Fitting a nanobody to a bacterial cupin

How does a binder grip a surface of strands and loops where small side chains mingle with aromatic and charged ones? It must cover greasy patches while finding partners for the polar groups it takes away from water. Here the target is a cupin from Phascolarctobacterium, possibly one domain of a larger protein, and the binder is a nanobody. Every structure and binding effect below is computed, with none measured.

Target: MAVPAFAAESAPLHQTVKSLQKLEVKSAGNEHFTGEVVTAALYGPQAPSKSYAATVTFSPGARTYWHIHEMGQTLIVTEGTGWTQEWGKKPVMLKPGDIARCPPGVKHWHGGSAKMSMTHIALSEAGGTVTWLEPVSDEDYPKD

Starting nanobody: EVQLVESGGGLVQAGGSLRLSCVASGIIVRQSLIAWYRQPPGNERDWVATIWETFIDYADSVKGRFTVSRDNAKNTLYLQMNSLEPEDTATYYCWDLYGEIWGQGTLVTVSS

Co-folded model of the target and the binder:
Amino acid sequence: MAVPAFAAESAPLHQTVKSLQKLEVKSAGNEHFTGEVVTAALYGPQAPSKSYAATVTFSPGARTYWHIHEMGQTLIVTEGTGWTQEWGKKPVMLKPGDIARCPPGVKHWHGGSAKMSMTHIALSEAGGTVTWLEPVSDEDYPKD
Amino acid sequence: EVQLVESGGGLVQAGGSLRLSCVASGIIVRQSLIAWYRQPPGNERDWVATIWETFIDYADSVKGRFTVSRDNAKNTLYLQMNSLEPEDTATYYCWDLYGEIWGQGTLVTVSS
């Protein structure tokens, strides 16, 4: 019996390069956000890695509800100004280049500033639960 | 405009099987990071499974019993649930992780 003359194996993986300007943007919806928030996927998991990433853009005054990531969450600010806050602590203003790292189990929120939008990359691990909690009220939200 | 609609829930006896569907409109399932979650009565939502392209991962409690699949022509995600146990009783949701869009949920009740 002759051995097949063709390679039946899958193609090797190759590097890809994407431009942020060409990413498709989606609304984040309203279930767990105040104001207008949009996201764009950067990449999804690829075995053996479980990491995934997106950009998230908050309109002025827009923000997440309070929430907890079982696997933690890392934010890298790329544009604008915004806020993040750990429960029980004062809000921290975010600016481009800032890195906000929220450990597993920590209640926090993040969003744009009252006067300016904010864009950050969100880095996450697949396979955990996100626990969404209460909204960040206008009274608790920093006006500046 | 963007919707995720779960269906296929119902009452099933322990050891039985059930297949849930999540039909999407306004997004392309093949190009989305989607997960199944469940909320047992009186409890918080728990992660069940995640699918992205060819990547699929499951919570330890369902590995070997549950299988996620996708029908791109129908823009539909499926959750095949086998060897069901009373602990699997919950409302099951699909969720687009990037868009933060949830479905309305479908109730699964597993009786002993």

Numbering runs sequentially along each chain, without an antibody scheme. Substitutions are always in the nanobody, and each mutant is built on and compared with the best so far, the working design. We begin with a nanobody that the prediction cannot place reliably on the target.

Problem: With no contacts yet to go on, what comes of changing phenylalanine 55 to aspartate in CDR2?

Solution: The mutant is predicted to bind worse and is dropped. A charge replaces a greasy ring, but without a reliable pose the cause stays unclear.

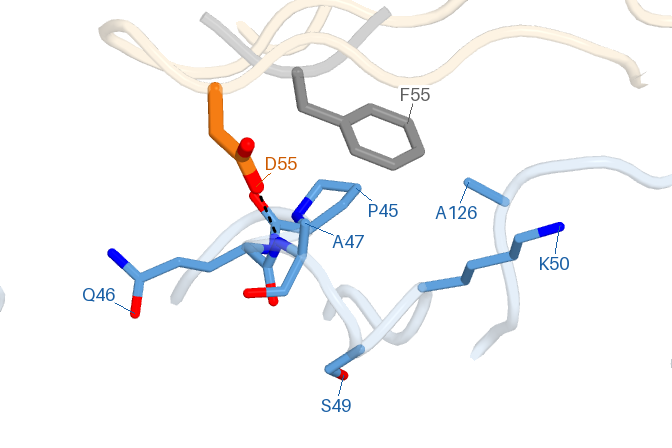
Phenylalanine 55 to aspartate near target Pro45 and Lys50, with the old side chain gray, the new one orange and the target blue. Each close-up shows one of several predicted models, with close polar atoms joined by dashes; a bond that most other predictions lack is treated as absent in the text.

Problem: What about serine 32 to alanine in CDR1 plus leucine 97 to phenylalanine in CDR3, neither with established contacts?

Solution: The pair is predicted to be neutral and is left behind. The binding position remains uncertain.

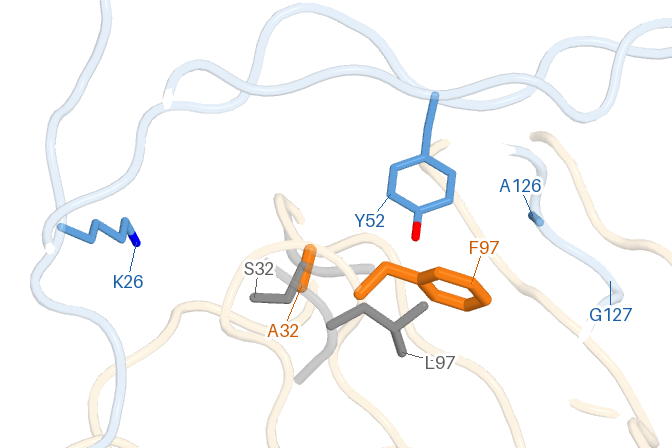
Serine 32 to alanine and leucine 97 to phenylalanine, with target Lys26 and Tyr52.

Problem: How does aspartate 96 to methionine fare, at another CDR3 position with no known partner?

Solution: Predicted binding worsens, so aspartate stays. There is still no dependable interface to explain why.

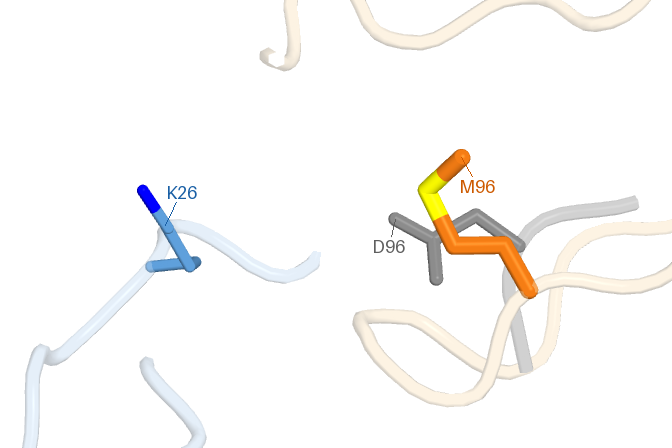
Aspartate 96 to methionine, with target Lys26.

Problem: And leucine 97 to glutamate, which puts a charge where no contact is yet defined?

Solution: This mutant is predicted to bind far better and becomes the working design. A credible pose appears, with Glu97 packing against target Tyr52 and hydrogen bonding to it. That bond, which neither leucine nor phenylalanine can offer, probably helps fix the orientation.

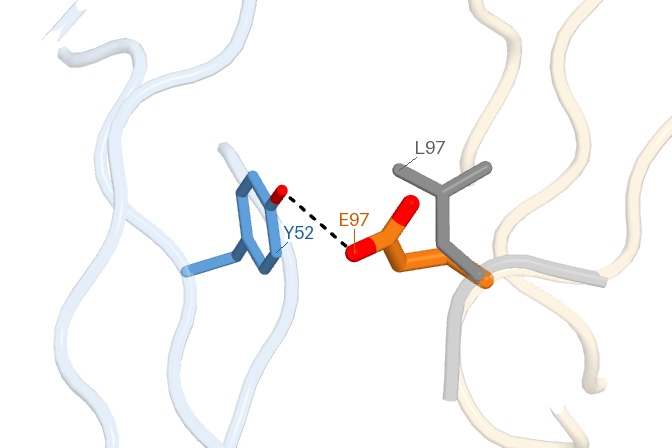
Leucine 97 to glutamate, with target Tyr52.

Problem: Binder Asp57 forms a salt bridge with target Lys50. What follows from aspartate 57 to alanine?

Solution: The substitution is predicted to be strongly deleterious and is rejected. The pose becomes uncertain, suggesting that the charge pair anchors CDR2.

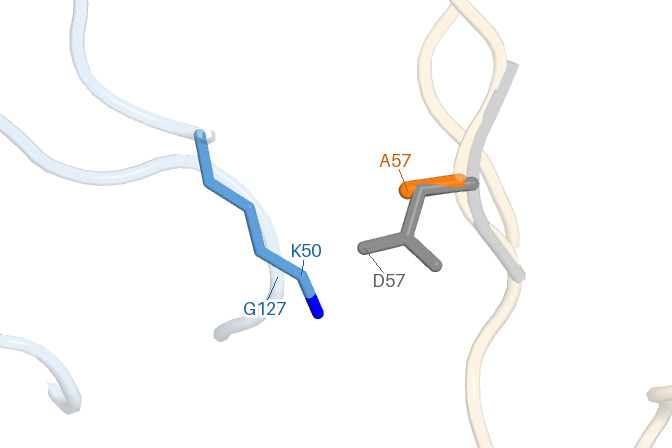
Aspartate 57 to alanine, overlaid on the earlier pose, with target Lys50 and Gly127.

Problem: Binder Thr54 has no consistent contact, while Glu100 rests against target Ala28 and Phe33. What do threonine 54 to arginine and glutamate 100 to asparagine do together?

Solution: They are predicted to bind far worse, and both are discarded. No reliable pose survives. The shorter asparagine may cover its patch poorly, or arginine may disturb CDR2, but the effects cannot be separated.

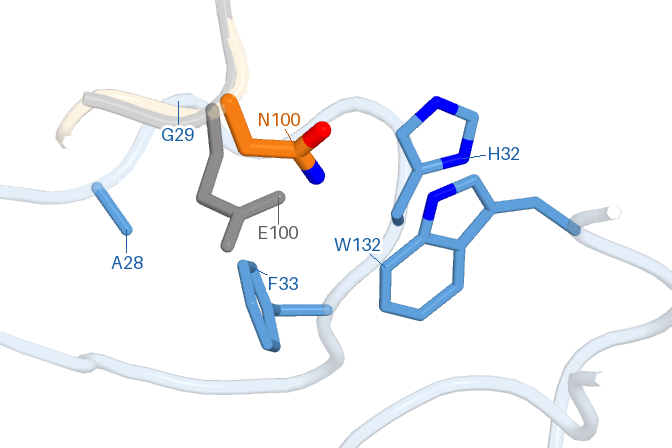
Glutamate 100 to asparagine, overlaid on the earlier pose, with target Ala28 and Phe33.

Problem: Binder Tyr98 touches target Ala41, Tyr52 and Ala54, and hydrogen bonds to the target's Tyr43 backbone and, through its own backbone, Thr39. What does tyrosine 98 to histidine do?

Solution: Predicted binding falls sharply, so tyrosine stays. Histidine keeps both bonds and adds one to the target's Ala53 backbone, but leaves Tyr52. The binder's framework also shifts, with Trp47 losing contacts to target Gly128 and Thr129. A smaller, more polar ring probably suits the alanine patch poorly, despite the extra bond.

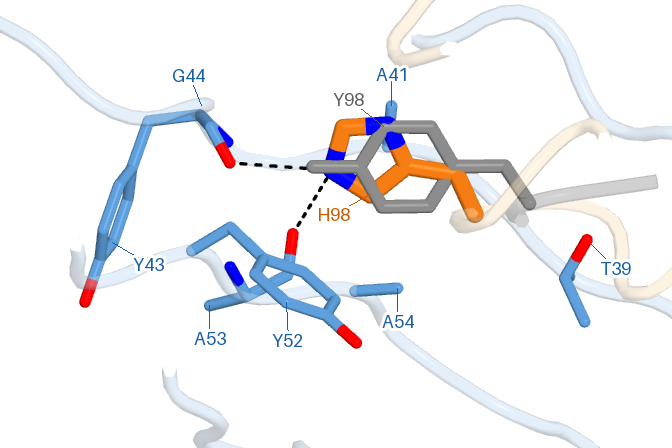
Tyrosine 98 to histidine, with target Thr39, Ala41, Tyr43 and Ala54.

Problem: Binder Ile27 grazes target Lys26, and Phe55 lies against target Pro45, Gln46, Ala47, Lys50 and Ala126. How about isoleucine 27 to leucine with phenylalanine 55 to tryptophan?

Solution: The combination is predicted to be deleterious and is set aside. Leu27 makes no lasting contact, and Trp55 reaches only the same partners as before. The contacts do not clearly explain the decline or assign it to either substitution.

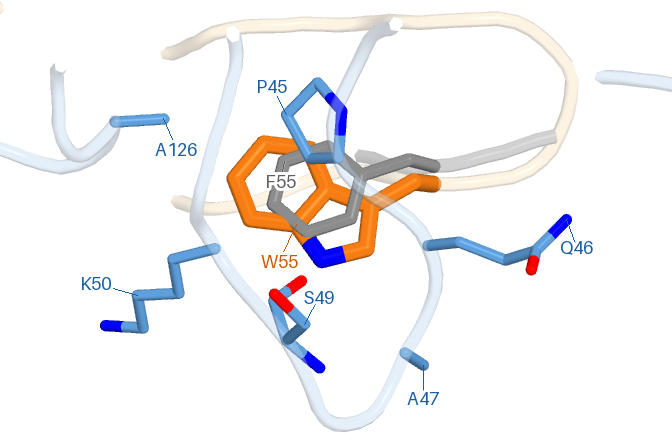
Phenylalanine 55 to tryptophan, with target Pro45, Ala47, Lys50 and Ala126.

Problem: Binder Glu97 both touches and hydrogen bonds to target Tyr52. What happens with glutamate 97 to phenylalanine?

Solution: The mutant is predicted to bind much worse, and glutamate remains. The pose is again undefined, as it was with leucine or phenylalanine earlier. This spot appears to need a polar partner.

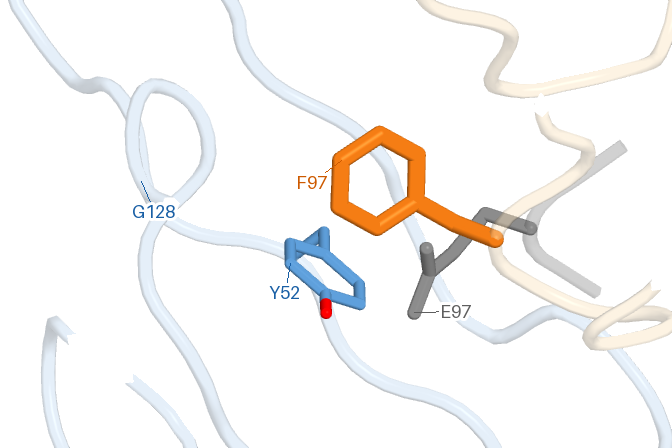
Glutamate 97 to phenylalanine, with target Tyr52 and Gly128.

Problem: Binder Trp52 sits against target Gly44 and Pro45. What is the effect of tryptophan 52 to methionine?

Solution: A large loss of binding is predicted, and methionine is rejected. The nanobody no longer settles in place. Glycine and proline often stack against flat rings, which a flexible chain probably imitates badly.

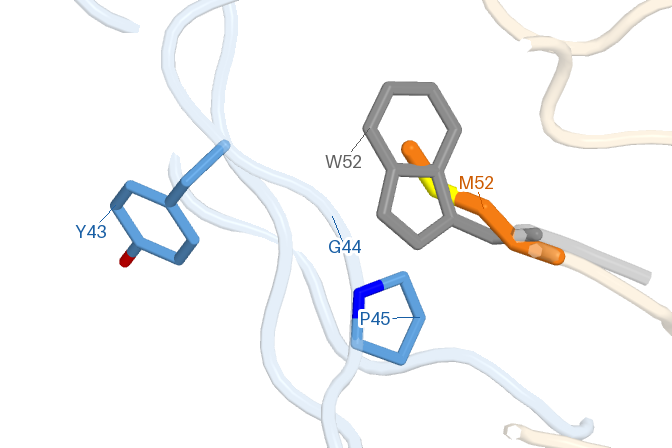
Tryptophan 52 to methionine, with target Tyr43, Gly44 and Pro45.

Problem: Against that same target glycine and proline, what about tryptophan 52 to phenylalanine?

Solution: This is predicted to be beneficial, giving a new working design. Phe52 keeps both contacts. Binder Tyr98 gains a bond to the target's Gly44 backbone and binder Ile101 reaches target Gly29, although contacts with target Gln46 and Tyr52 lapse for binder Phe55 and Tyr98 respectively. The compact ring may preserve stacking while letting its neighbours settle.

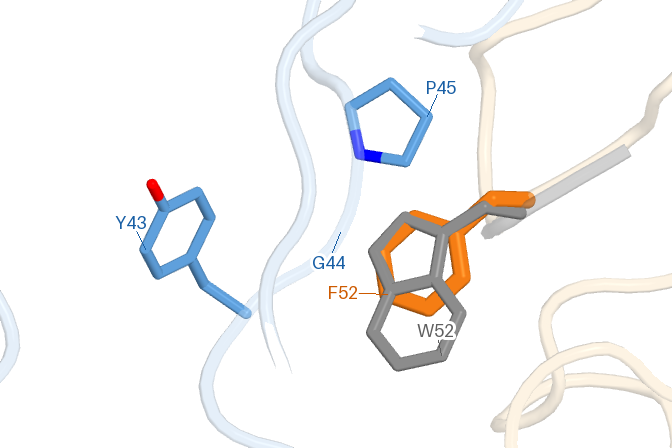
Tryptophan 52 to phenylalanine, with target Tyr43, Gly44 and Pro45.

Problem: Binder Phe55 now touches target Pro45, Ala47, Lys50 and Ala126. Where does phenylalanine 55 to leucine lead?

Solution: Leucine is predicted to bind far worse and is not kept. With the pose lost, hydrophobicity alone seems insufficient. Spanning these residues may take a broad, flat ring.

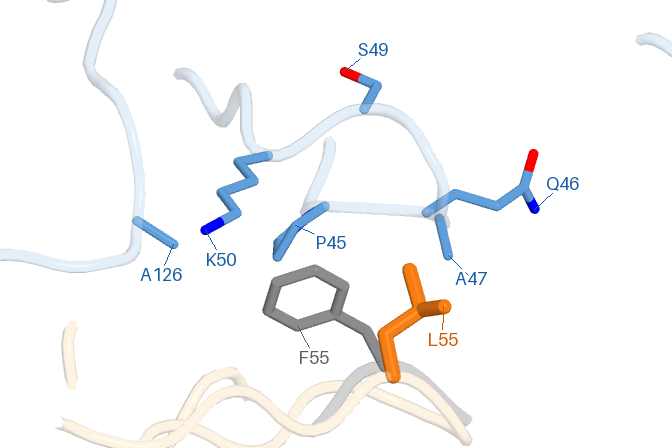
Phenylalanine 55 to leucine, overlaid on the earlier pose, with target Pro45, Ala47, Lys50 and Ala126.

Problem: Binder Tyr98 covers target Ala41 and Ala54 and bonds to the target backbone at Tyr43 and Gly44, while Glu100 touches target Ala28 and Phe33. What of tyrosine 98 to phenylalanine with glutamate 100 to leucine?

Solution: The pair is predicted to bind better, and both join the working design. Phe98 gives up those two bonds but keeps the alanines and its backbone bond to target Thr39. Leu100 retains the old contacts, adds target Thr39 and pairs backbones with target Gly29. Greasy side chains plausibly suit these patches, though neither substitution earns credit alone.

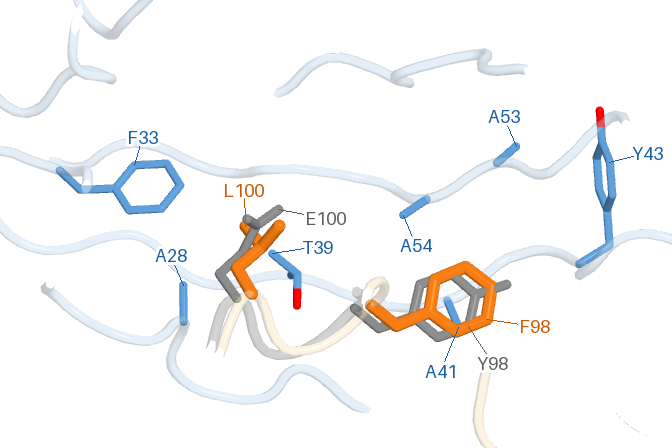
Tyrosine 98 to phenylalanine and glutamate 100 to leucine, with target Ala28, Phe33, Thr39 and Ala41.

Problem: Binder Phe98 covers the two target alanines, and Gly99 pairs backbones with target Gly29. What do phenylalanine 98 to tyrosine and glycine 99 to serine bring?

Solution: The predicted effect is neutral, so the working design stands. Tyr98 regains its two bonds but loses target Ala54, and Ser99 preserves the backbone pairing. The hydroxyl's bonds may merely repay the cost of leaving water, although serine could mask an effect.

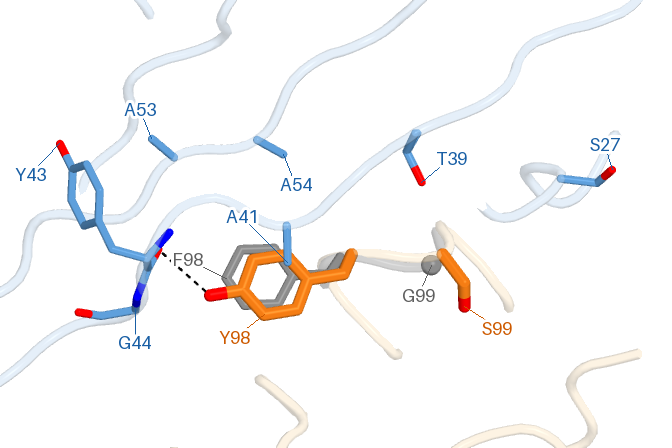
Phenylalanine 98 to tyrosine and glycine 99 to serine, with target Thr39, Ala41, Tyr43 and Gly44.

Problem: Binder Leu33 touches target Pro45 and Tyr52, and Leu100 meets target Ala28, Gly29, Phe33 and Thr39. How do leucine 33 to alanine and leucine 100 to isoleucine fare?

Solution: Weaker binding is predicted, and both leucines stay. Ala33 falls out of contact, while Ile100 touches only target Phe33 and Trp132 and loses the backbone bond. Shorter reach at one position or branching near the backbone at the other could be responsible.

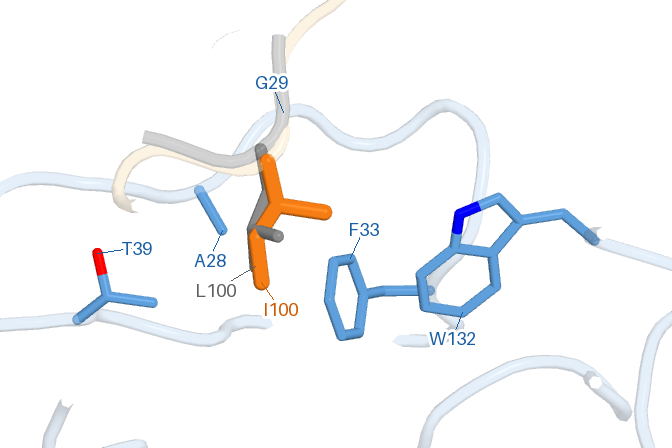
Leucine 100 to isoleucine, with target Ala28, Gly29, Phe33 and Trp132.

Problem: Binder Ile34 has no regular target partner. What does isoleucine 34 to leucine change?

Solution: It is predicted to be neutral and is not adopted. Leu34 also stays clear of the target, which likely explains the indifference, though binder Trp95 loses contact with target His32.

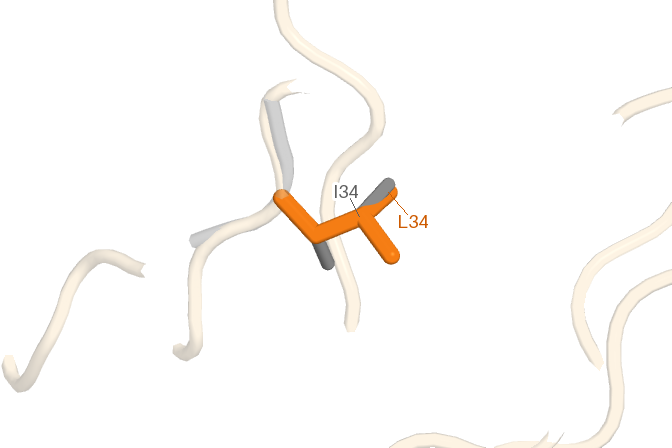
Isoleucine 34 to leucine, with no target residue near enough to draw.

The best design carries Phe52, Glu97, Phe98 and Leu100, has a confidently modelled interface and is predicted to bind far better than the start.

Final nanobody: EVQLVESGGGLVQAGGSLRLSCVASGIIVRQSLIAWYRQPPGNERDWVATIFETFIDYADSVKGRFTVSRDNAKNTLYLQMNSLEPEDTATYYCWDEFGLIWGQGTLVTVSS

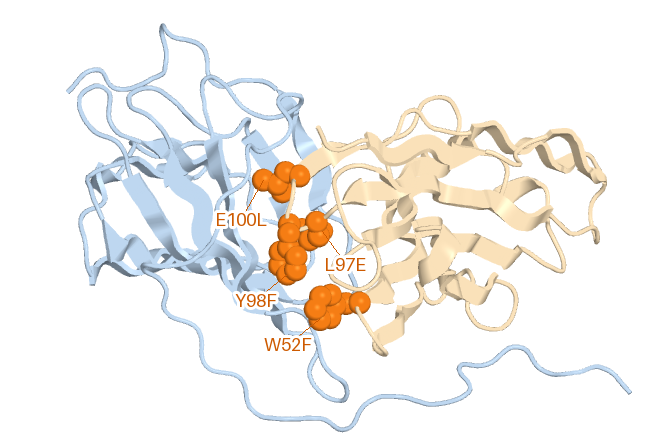
The final complex, target pale blue and binder pale orange, with side chains that differ from the start as orange spheres.

For this target, the predictions favor two polar anchors, binder Glu97 at target Tyr52 and binder Asp57 at target Lys50. They favor phenylalanine at binder positions 52 and 55, around target Pro45, and phenylalanine or tyrosine at 98, over target Ala41. Leucines at binder positions 33 and 100 also appear useful, though that evidence comes from paired substitutions. Binder Tyr37 and Trp47 meet the target's stretch from Gly127 to Val130, and binder Trp95 and Trp102 meet target His32, but these positions go untested. The predictions argue against removing either anchor, replacing the CDR2 rings with nonaromatic side chains, or putting histidine at binder position 98.